# Designing a minibinder for a bacterial ABC transporter ATPase

The target is a bacterial ABC transporter ATPase, or possibly one domain of it.

Target sequence: MPEVPFSQIPDDARVWVFGAARPLNADEQRRVTDHVDAFIRQWAAHGSPVVGGRELRHDQFLLVAADERATGVSGCSIDTLFRTLGDLEREMGLPLRDGGLVFFRGEDGQVEAEPRPAFRKRALSGGVGPDTVVFDNTVTHVGDVRAGRWETPLARAWHARAFPVGTTADAPGA

Starting binder sequence: MKEKKEKKVKEFLKKNPNAFDNPYIIEQKLSGLDAEVLDEIMEIVKEEVIQNPSSERLKEALKKLKKIKKLR

Computed backbone of the complex, before any changes:
């Protein structure tokens, strides 16, 4: 009952985005969604069910949302979410909470993930720019995802503050 | 000056409610913040850990913040 399709969750709902280092195959996706669905069906805060949903995007990102209109999340309910993901990671041998990865679309349009030091080198060398599509996994609400603030140009994301972008390809207009 | 810092911290927390809910994105969320704002955020998280000593999530958040401060 408390789990609903992600498409029915309102824009002001809370969201957490988790990314794998590589695309998941069909079996991995099923195991992730089965585990997360089981969690959401039991998810509770303040003694009441949390209305929640989940979605996989690009075969690589897990989005979990909580509709707080009836029951808001609590510190304990969020602790349980992160513990559940930790259990899933260990069972699958698949990191989903690695904040050291930067997610972006490469020149071929495919989702790439690489450590922050490697991405910093790429940015300094002009290999990415302000229009490069990145995945800002720090978004807080479902409306951010829908409004294009999650999958978004680098210039609008935390990446612009964290990574100096090289200007070797930024020639003056002539 | 003290009021400007407190206002910056309050605005940050209002816009970023998941900054401490998800310890694995703290470095990303805090990118580019002034050192004095970072210090105040770390004190808030220290207090949250004191009040919630069994929360592994909050302990991880504090660990990440200490790392960020060391590197800056």
């Amino acid at each position: 009952m408390p789990e609903v399709p992600f498409s029915q969750i309102p824009d002001d709902a809370r969201v957490w985005v988790f990314g794998a280092a590589r695309p998941l195959n069909a079996d991995e996706q099923r195991r992730v969604t089965d585990h997360v669905d089981a969690f959401i069906r039991q998810w509770a805060a303040h003694g009441s069910p949390v209305v929640g949903g989940r979605e996989l995007r690009h075969d690589q990102f897990l989005l979990v949302a909580a509709d707080e209109r009836a029951t808001g999340v609590s510190g304990c309910s969020i602790d349980t979410l992160f513990r559940t993901l930790g259990d899933l990671e260990r069972e699958m041998g698949l990191p989903l909470r690695d904040g050291g990865l930067v997610f972006f679309r490469g020149e071929d349009g495919q989702v790439e993930a690489e450590p922050r030091p490697a991405f910093r080198k790429r940015a300094l060398s002009g290999g990415v720019g302000p229009d490069t599509v990145v995945f800002d996994n720090t978004v807080t609400h479902v409306g951010d995802v829908r409004a294009g603030r999650w999958e978004t140009p680098l210039a609008r994301a935390w990446h612009a503050r964290a990574f100096p972008v090289g200007t070797t390809a930024d020639a003056p207009g002539a | 000056m003290k009021e400007k810092k407190e206002k910056k911290v309050k605005e940050f927390l209002k816009k970023n409610p998941n900054a401490f809910d998800n310890p694995y994105i703290i470095e990303q969320k805090l990118s580019g913040l002034d050192a004095e704002v970072l210090d105040e955020i770390m004190e808030i998280v220290k207090e949250e850990v004191i009040q919630n000593p069994s929360s592994e999530r909050l302990k991880e958040a504090l660990k990440k913040l200490k790392k960020i401060k060391k590197l800056r």

Every structure and every effect on binding described here comes from a computer prediction, and none has been measured.

## The binder's loop and helices near target F82 and T138

What does P23L+K29N do to the starting design, the first template? The binder's loop residue P23 rests against target F82, while K29, in helix 2, lies against target T138 and hydrogen-bonds to its backbone. Predicted affinity falls sharply, and the template stays. The variant has no reliable placement on the target. Losing the proline's rigidity or the lysine's reach could be responsible, but the swaps cannot be separated.

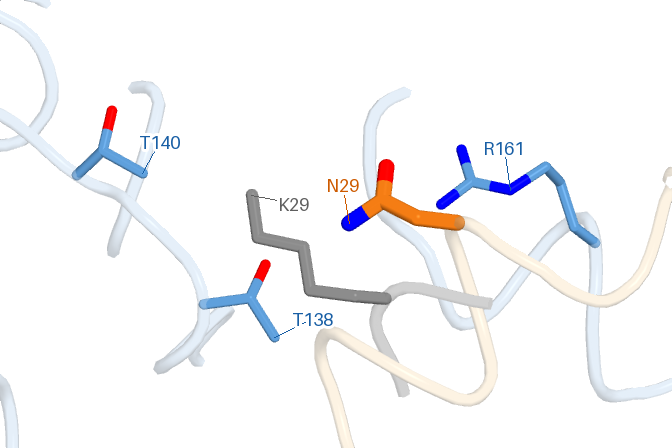
K29N is laid onto the template's pose near target T138, T140 and R161, with the old side chain gray, the new one orange and target residues blue. Only one of the repeated predictions is pictured each time, with dashes for its possible hydrogen bonds; some don't hold up in repeat predictions, and the text doesn't count them.

How does P23K+Y24D+E27S+R57L fare? In the binder, P23 and Y24 both touch target F82, Y24 also meets target R97, and E27 grazes target R116. From helix 4, R57 contacts target I78 and F82, bonds to the G75 backbone and forms a salt bridge with D79. The variant is expected to be a much weaker binder and is dropped. No trustworthy pose emerges, perhaps because so much of the surface covering target F82 changes at once.

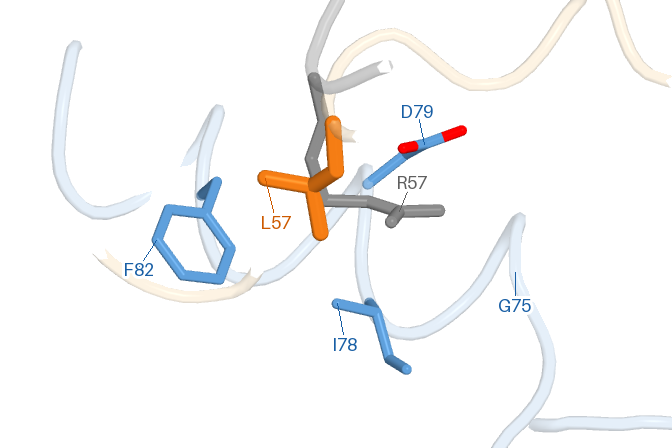
R57L is overlaid on the template's pose beside target G75, I78, D79 and F82.

What about E27R+R57M? This reverses the charge of binder E27, at the edge of target R116, and replaces the arginine paired with target D79. It is predicted to bind far worse, so the template holds. Its contacts are uncertain, though a positive charge near target R116 may be unwelcome, and methionine may offer too little in exchange for the arginine's interactions.

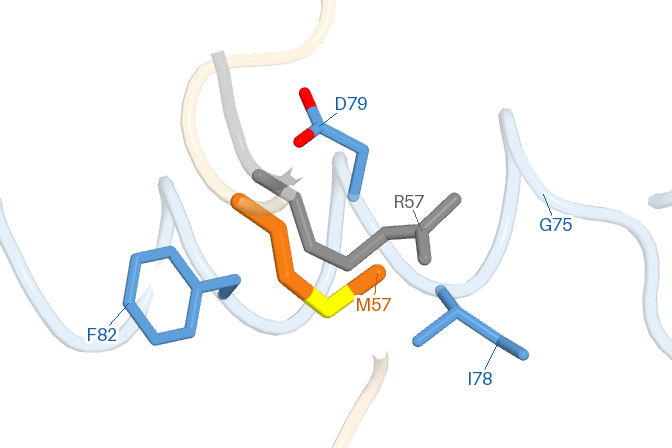
R57M is shown with target G75, I78, D79 and F82.

What comes of the hydrophobic pair N22L+E27M? The binder's N22 leans on target F82 from the loop, and its E27 only brushes target R116. Predicted affinity is much lower, and neither swap is kept. There is no dependable pose to explain this. Asparagine often supports turns that leucine suits poorly, so a change in loop shape is one possibility.

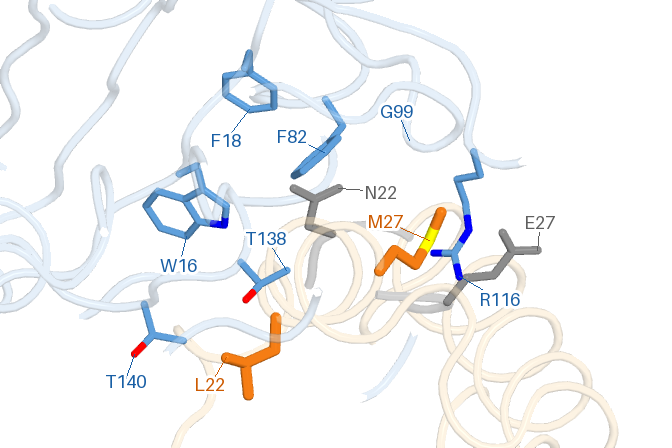
N22L+E27M is laid onto the template's pose among target residues including F82, G99, R116 and T138.

What happens with Y24N+E27S+L30Q+S31D? Binder Y24 lies against target F82 and R97. In helix 2, E27 skims target R116, L30 has no steady partner, and the S31 backbone bonds to target R161. Predicted affinity rises, and this variant becomes the template.

The binder shifts its pose. Its N24 hydrogen-bonds to the backbone of target V17 and N137 and nestles against N137 and T138. Binder S27 meets target G99, Q30 grazes target R116, and D31 makes no lasting contact. Elsewhere, binder D21 gains a bond to target W16, Q28 gains one to the target's L101 backbone, and P23 reaches target R97. In exchange, binder P17 leaves target T140, N22 leaves target F82, and K29 loses its bond to the target's T138 backbone. A small polar residue at position 24 may let the loop settle against exposed target backbone, although no single swap can be credited.

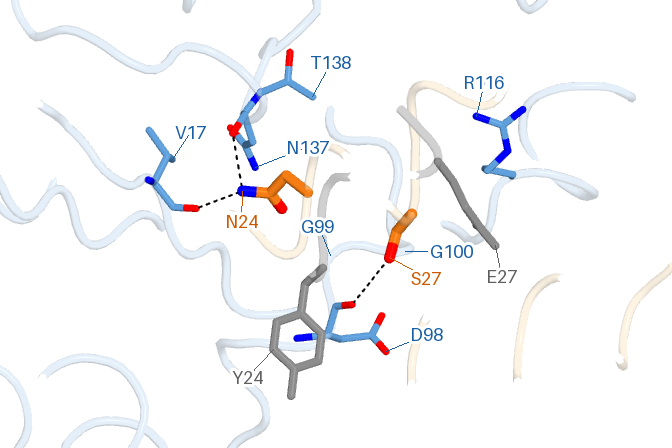
Y24N+E27S is shown with target V17, G99, R116, N137, T138 and their neighbours.

## The target's loops around R97 and N137

How does N24L+E60R affect this template? Binder N24 bonds to the backbone of target V17 and N137, while E60, in helix 4, touches target F82 and forms a salt bridge with R97. The variant is predicted to bind much worse and is set aside. It cannot be placed with confidence. Either swap could be at fault, since leucine's side chain cannot hydrogen-bond and arginine would face target R97 with a like charge.

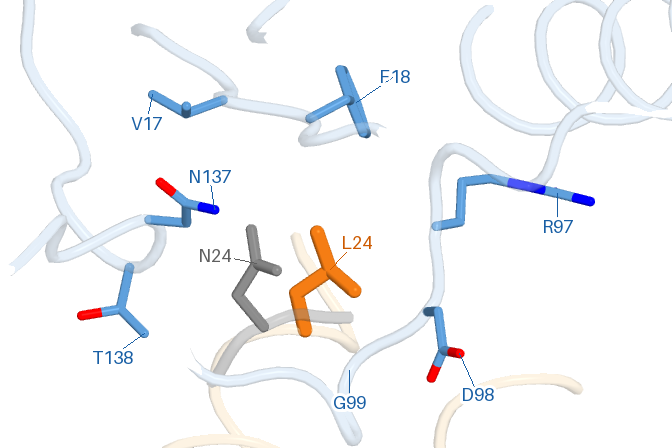
N24L appears among target residues including V17, F18, R97, N137 and T138.

What is the effect of S27G+E56L+E60A+K67Y? Binder S27 touches target G99, and K67 just reaches target D98. The binder's E56 and E60 both sit against target F82 and pair with R97. Predicted affinity falls steeply, leaving the template unchanged. No convincing pose is found. Removing both negative partners of target R97 is a plausible cause, and glycine may also loosen helix 2.

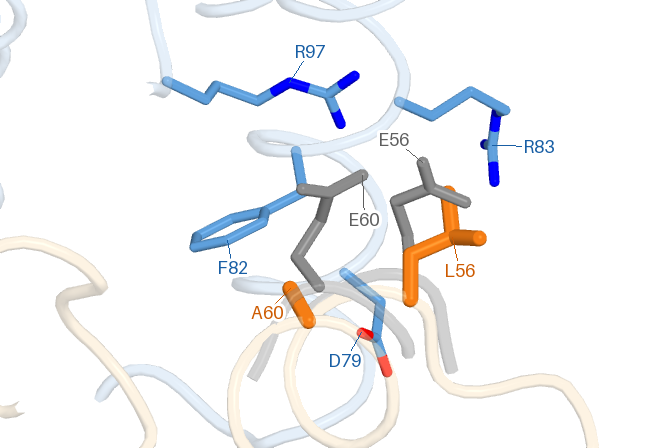
E56L+E60A is shown beside target D79, F82, R83 and R97.

What does K29H do alone? Binder K29 currently hydrogen-bonds to target T138 and lies against T138 and W158. This variant is expected to be a far weaker binder and is not carried forward. H29 still bonds to target T138 and touches W158, but other contacts move. Binder N24 trades its bonds to the target's V17 and N137 backbone for one to G99, P23 leaves target R97, and S27 gains a backbone bond to target R116. The cost may lie in this rearrangement more than in the histidine's own contacts.

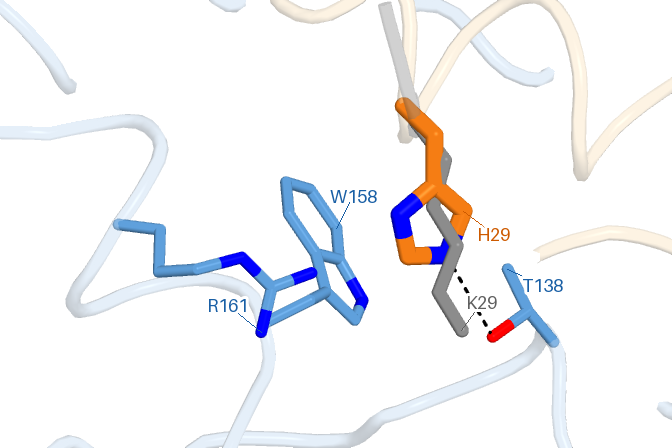
K29H is shown with target T138, W158 and R161.

How does S27K+K29Q+E56Q+K64E turn out? Binder S27 contacts target G99, K29 contacts target T138 and W158, and E56 pairs with target R97. In helix 4, K64 bonds to the target's R97 backbone and rests on D98. Predicted affinity is far lower, and the template remains. Without a reliable pose, the cause is a guess: Q56 cannot form the salt bridge, and E64 would bring a negative charge close to target D98.

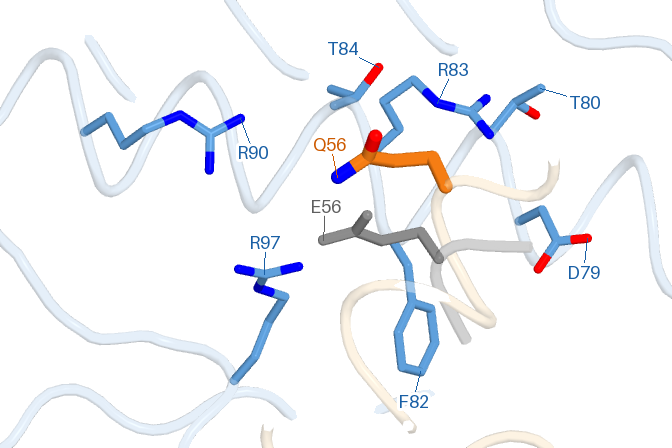
E56Q is overlaid on the template's pose near target residues including D79, F82, R83 and R97.

What follows from Q28M+E56Y? Binder Q28, in helix 2, bonds to target R116 and to the backbone of G99, G100 and L101, while lying against T138 and W158. Binder E56 contacts target D79, F82 and R83 and pairs with R97. The variant is predicted to bind far worse and is discarded. M28 stays against target T138 and W158 but loses the bonds to the target's backbone, and Y56 replaces the salt bridge with a hydrogen bond. Binder N24 also moves its bonds from target V17 and N137 to R97 and G99. Packing apparently fails to replace the lost polar interactions, though each swap's share is unknown.

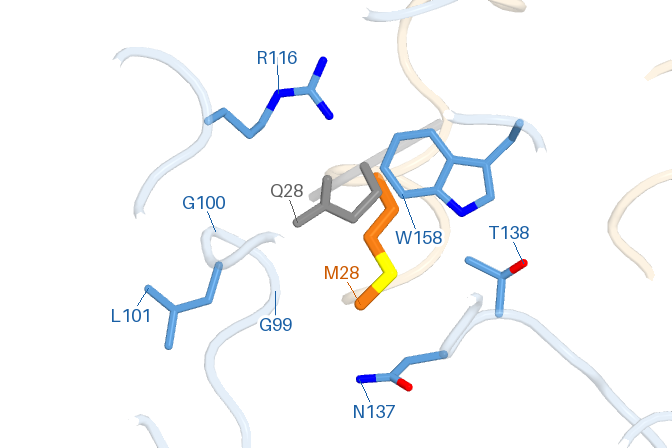
Q28M is drawn with target G99, G100, L101, R116, N137, T138 and W158.

## The patches at target R14, I78 and W158

What does N18H+R57Y change? The binder's loop residue N18 touches target R14 and T140. Its R57 bonds to the target's G75 backbone, pairs with D79 and lies across I78 and F82. Predicted affinity is higher, and both swaps enter the template.

H18 keeps the same neighbours and adds a hydrogen bond to target R14. Y57 gives up the salt bridge but covers target G75, I78, D79 and F82, with its backbone still bonded to D79. Binder N22 gains a bond to the target's V139 backbone, and P23 reaches target F18. The charge at position 57 thus seems dispensable. A broad ring may suit this partly hydrophobic patch better than leucine or methionine, but each was tried alongside other swaps.

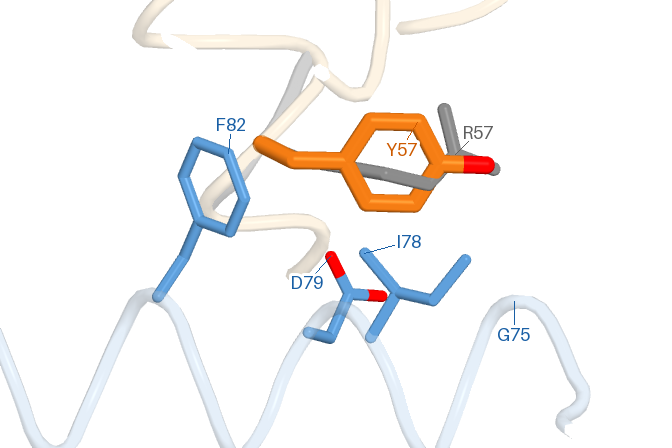
R57Y is shown against target G75, I78, D79 and F82.

What does K29H do on this template? Here binder K29 rests on target T138 and W158 without a hydrogen bond. The variant is expected to be a stronger binder and becomes the template. H29 keeps both contacts and bonds to target T138. Binder Q30 now rests on target R116, D31 forms a salt bridge with that arginine, and K64 meets target D98, while S27 leaves target G99. Unlike in the earlier K29H variant, binder N24 retains its backbone partners. Since only N18H+R57Y separates the two backgrounds, that pair may steady the binder enough to accommodate the ring.

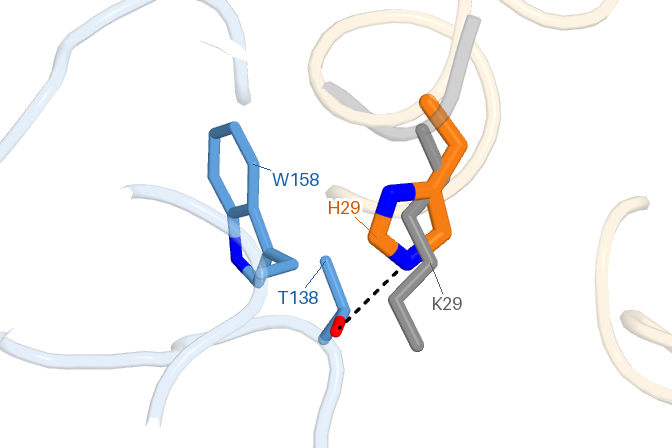
K29H is shown beside target T138 and W158.

How does H18T fare? Binder H18 hydrogen-bonds to target R14 and lies against R14 and T140. Predicted affinity falls a long way, so histidine stays. The variant has no credible pose. Threonine is short and branches close to the backbone, so it may miss target R14 or distort the loop.

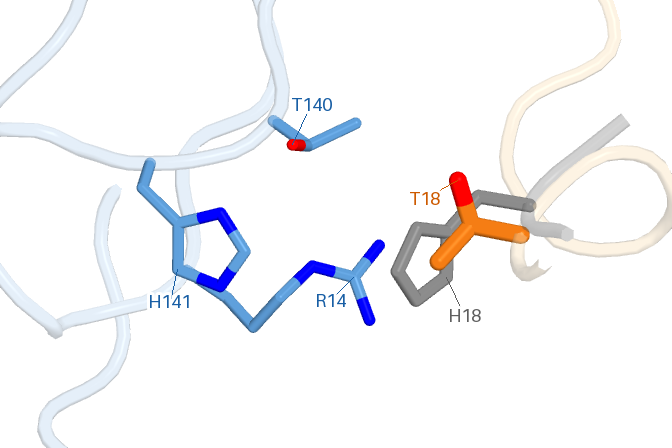
H18T is drawn with target R14, T140 and H141.

What happens with Q28I? Binder Q28 bonds to the backbone of target G99 and L101 and sits against T138 and W158. The variant is predicted to bind much worse, and glutamine is retained. I28 preserves that packing and the bond from its own backbone to target R116, but its side chain cannot hydrogen-bond. Binder P23 loses target F18 and R97, and H29 loses its bond to target T138, although D31 gains a salt bridge with target R120. This lone swap suggests that the glutamine's amide helps align the wider interface.

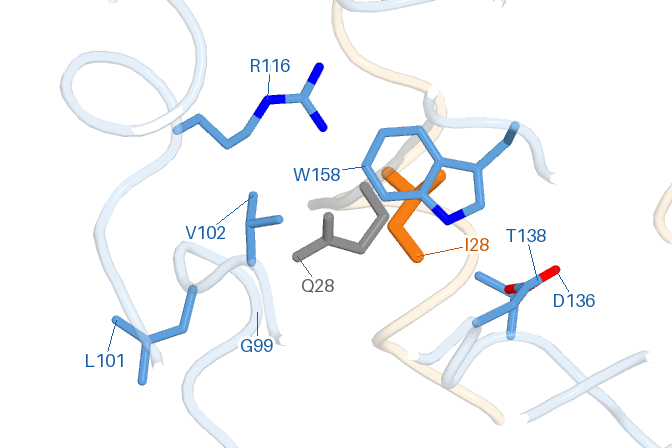
Q28I appears among target residues including G99, L101, R116, T138 and W158.

What about the aromatic pair Q28F+E60W? Binder Q28 holds the target's backbone at G99 and L101, and E60 touches target F82 and pairs with R97. Predicted affinity is much lower, and the template stands. F28 presses against target G99, L101, T138 and W158 without bonding to them, while W60 keeps only target F82. Binder P23 again parts from target F18 and R97. Added bulk probably cannot repay the missing hydrogen bonds and salt bridge.

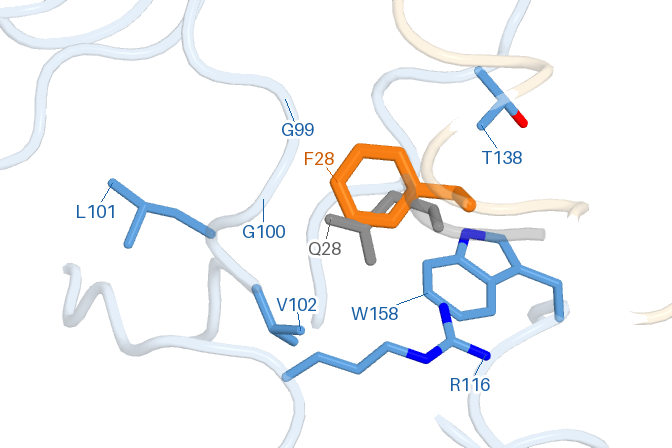
Q28F is shown with target G99, G100, L101, V102, R116, T138 and W158.

What results from H18Y+Q30A+K64Q+K67R? Binder H18 bonds to target R14, Q30 leans on target R116, K64 bonds to the target's R97 backbone and touches D98, and K67 grazes target D98. This variant is expected to be a much weaker binder and is not kept. Y18 contacts target R14, T140 and H141 but lacks the hydrogen bond. A30 has no steady partner, and Q64 and R67 only skim the target's D98–G100 loop. Binder N22 loses its bond to target V139, and P23 leaves target F18 and R97. Several modest losses may add up.

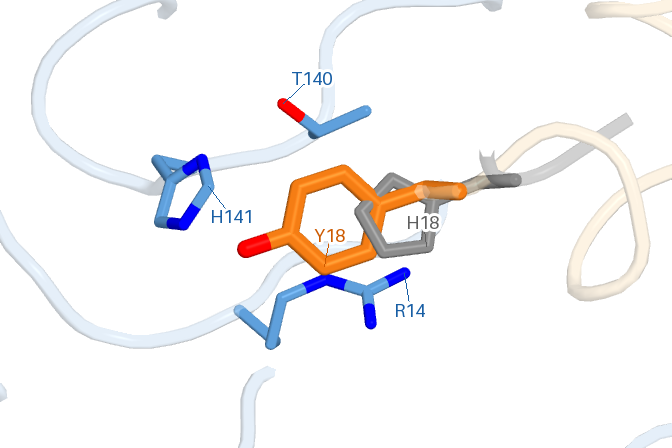
H18Y is shown beside target R14, T140 and H141.

## The interface as a whole

The best design carries N18H+Y24N+E27S+K29H+L30Q+S31D+R57Y. It is predicted to bind far better than the starting design, and its interface is modelled with confidence.

Final binder sequence: MKEKKEKKVKEFLKKNPHAFDNPNIISQHQDGLDAEVLDEIMEIVKEEVIQNPSSEYLKEALKKLKKIKKLR

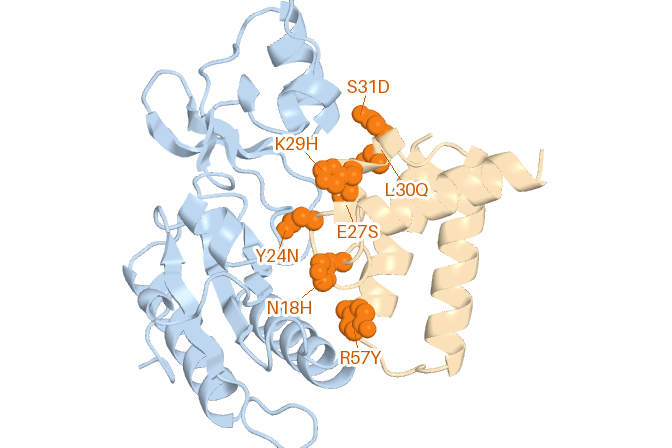
The whole final complex shows the target in pale blue and the binder in pale orange, with side chains that differ from the start as orange spheres.

What does this target want from a binder? At the centre, the predictions favor amide side chains that reach exposed backbone: binder N24 for target V17 and N137, and binder Q28 for target G99 and L101. Around them they favor rings, with H18 at target R14, P23 among target F18, F82 and R97, and Y57 over target I78 and F82. Binder H29 suits target T138 and W158, but was favored only with H18 and Y57 present. The preferred design also meets target arginines with acidic residues: binder D21 for R14, D31 for R116, and E56 and E60 for R97. None of those charges was tested alone.

The predictions argue against hydrophobic replacements for binder N24 or Q28, threonine at position 18, and removing or reversing the charges that face target R97 and D98. The evidence is cleanest at positions 18 and 28, where single swaps sharply lower predicted affinity.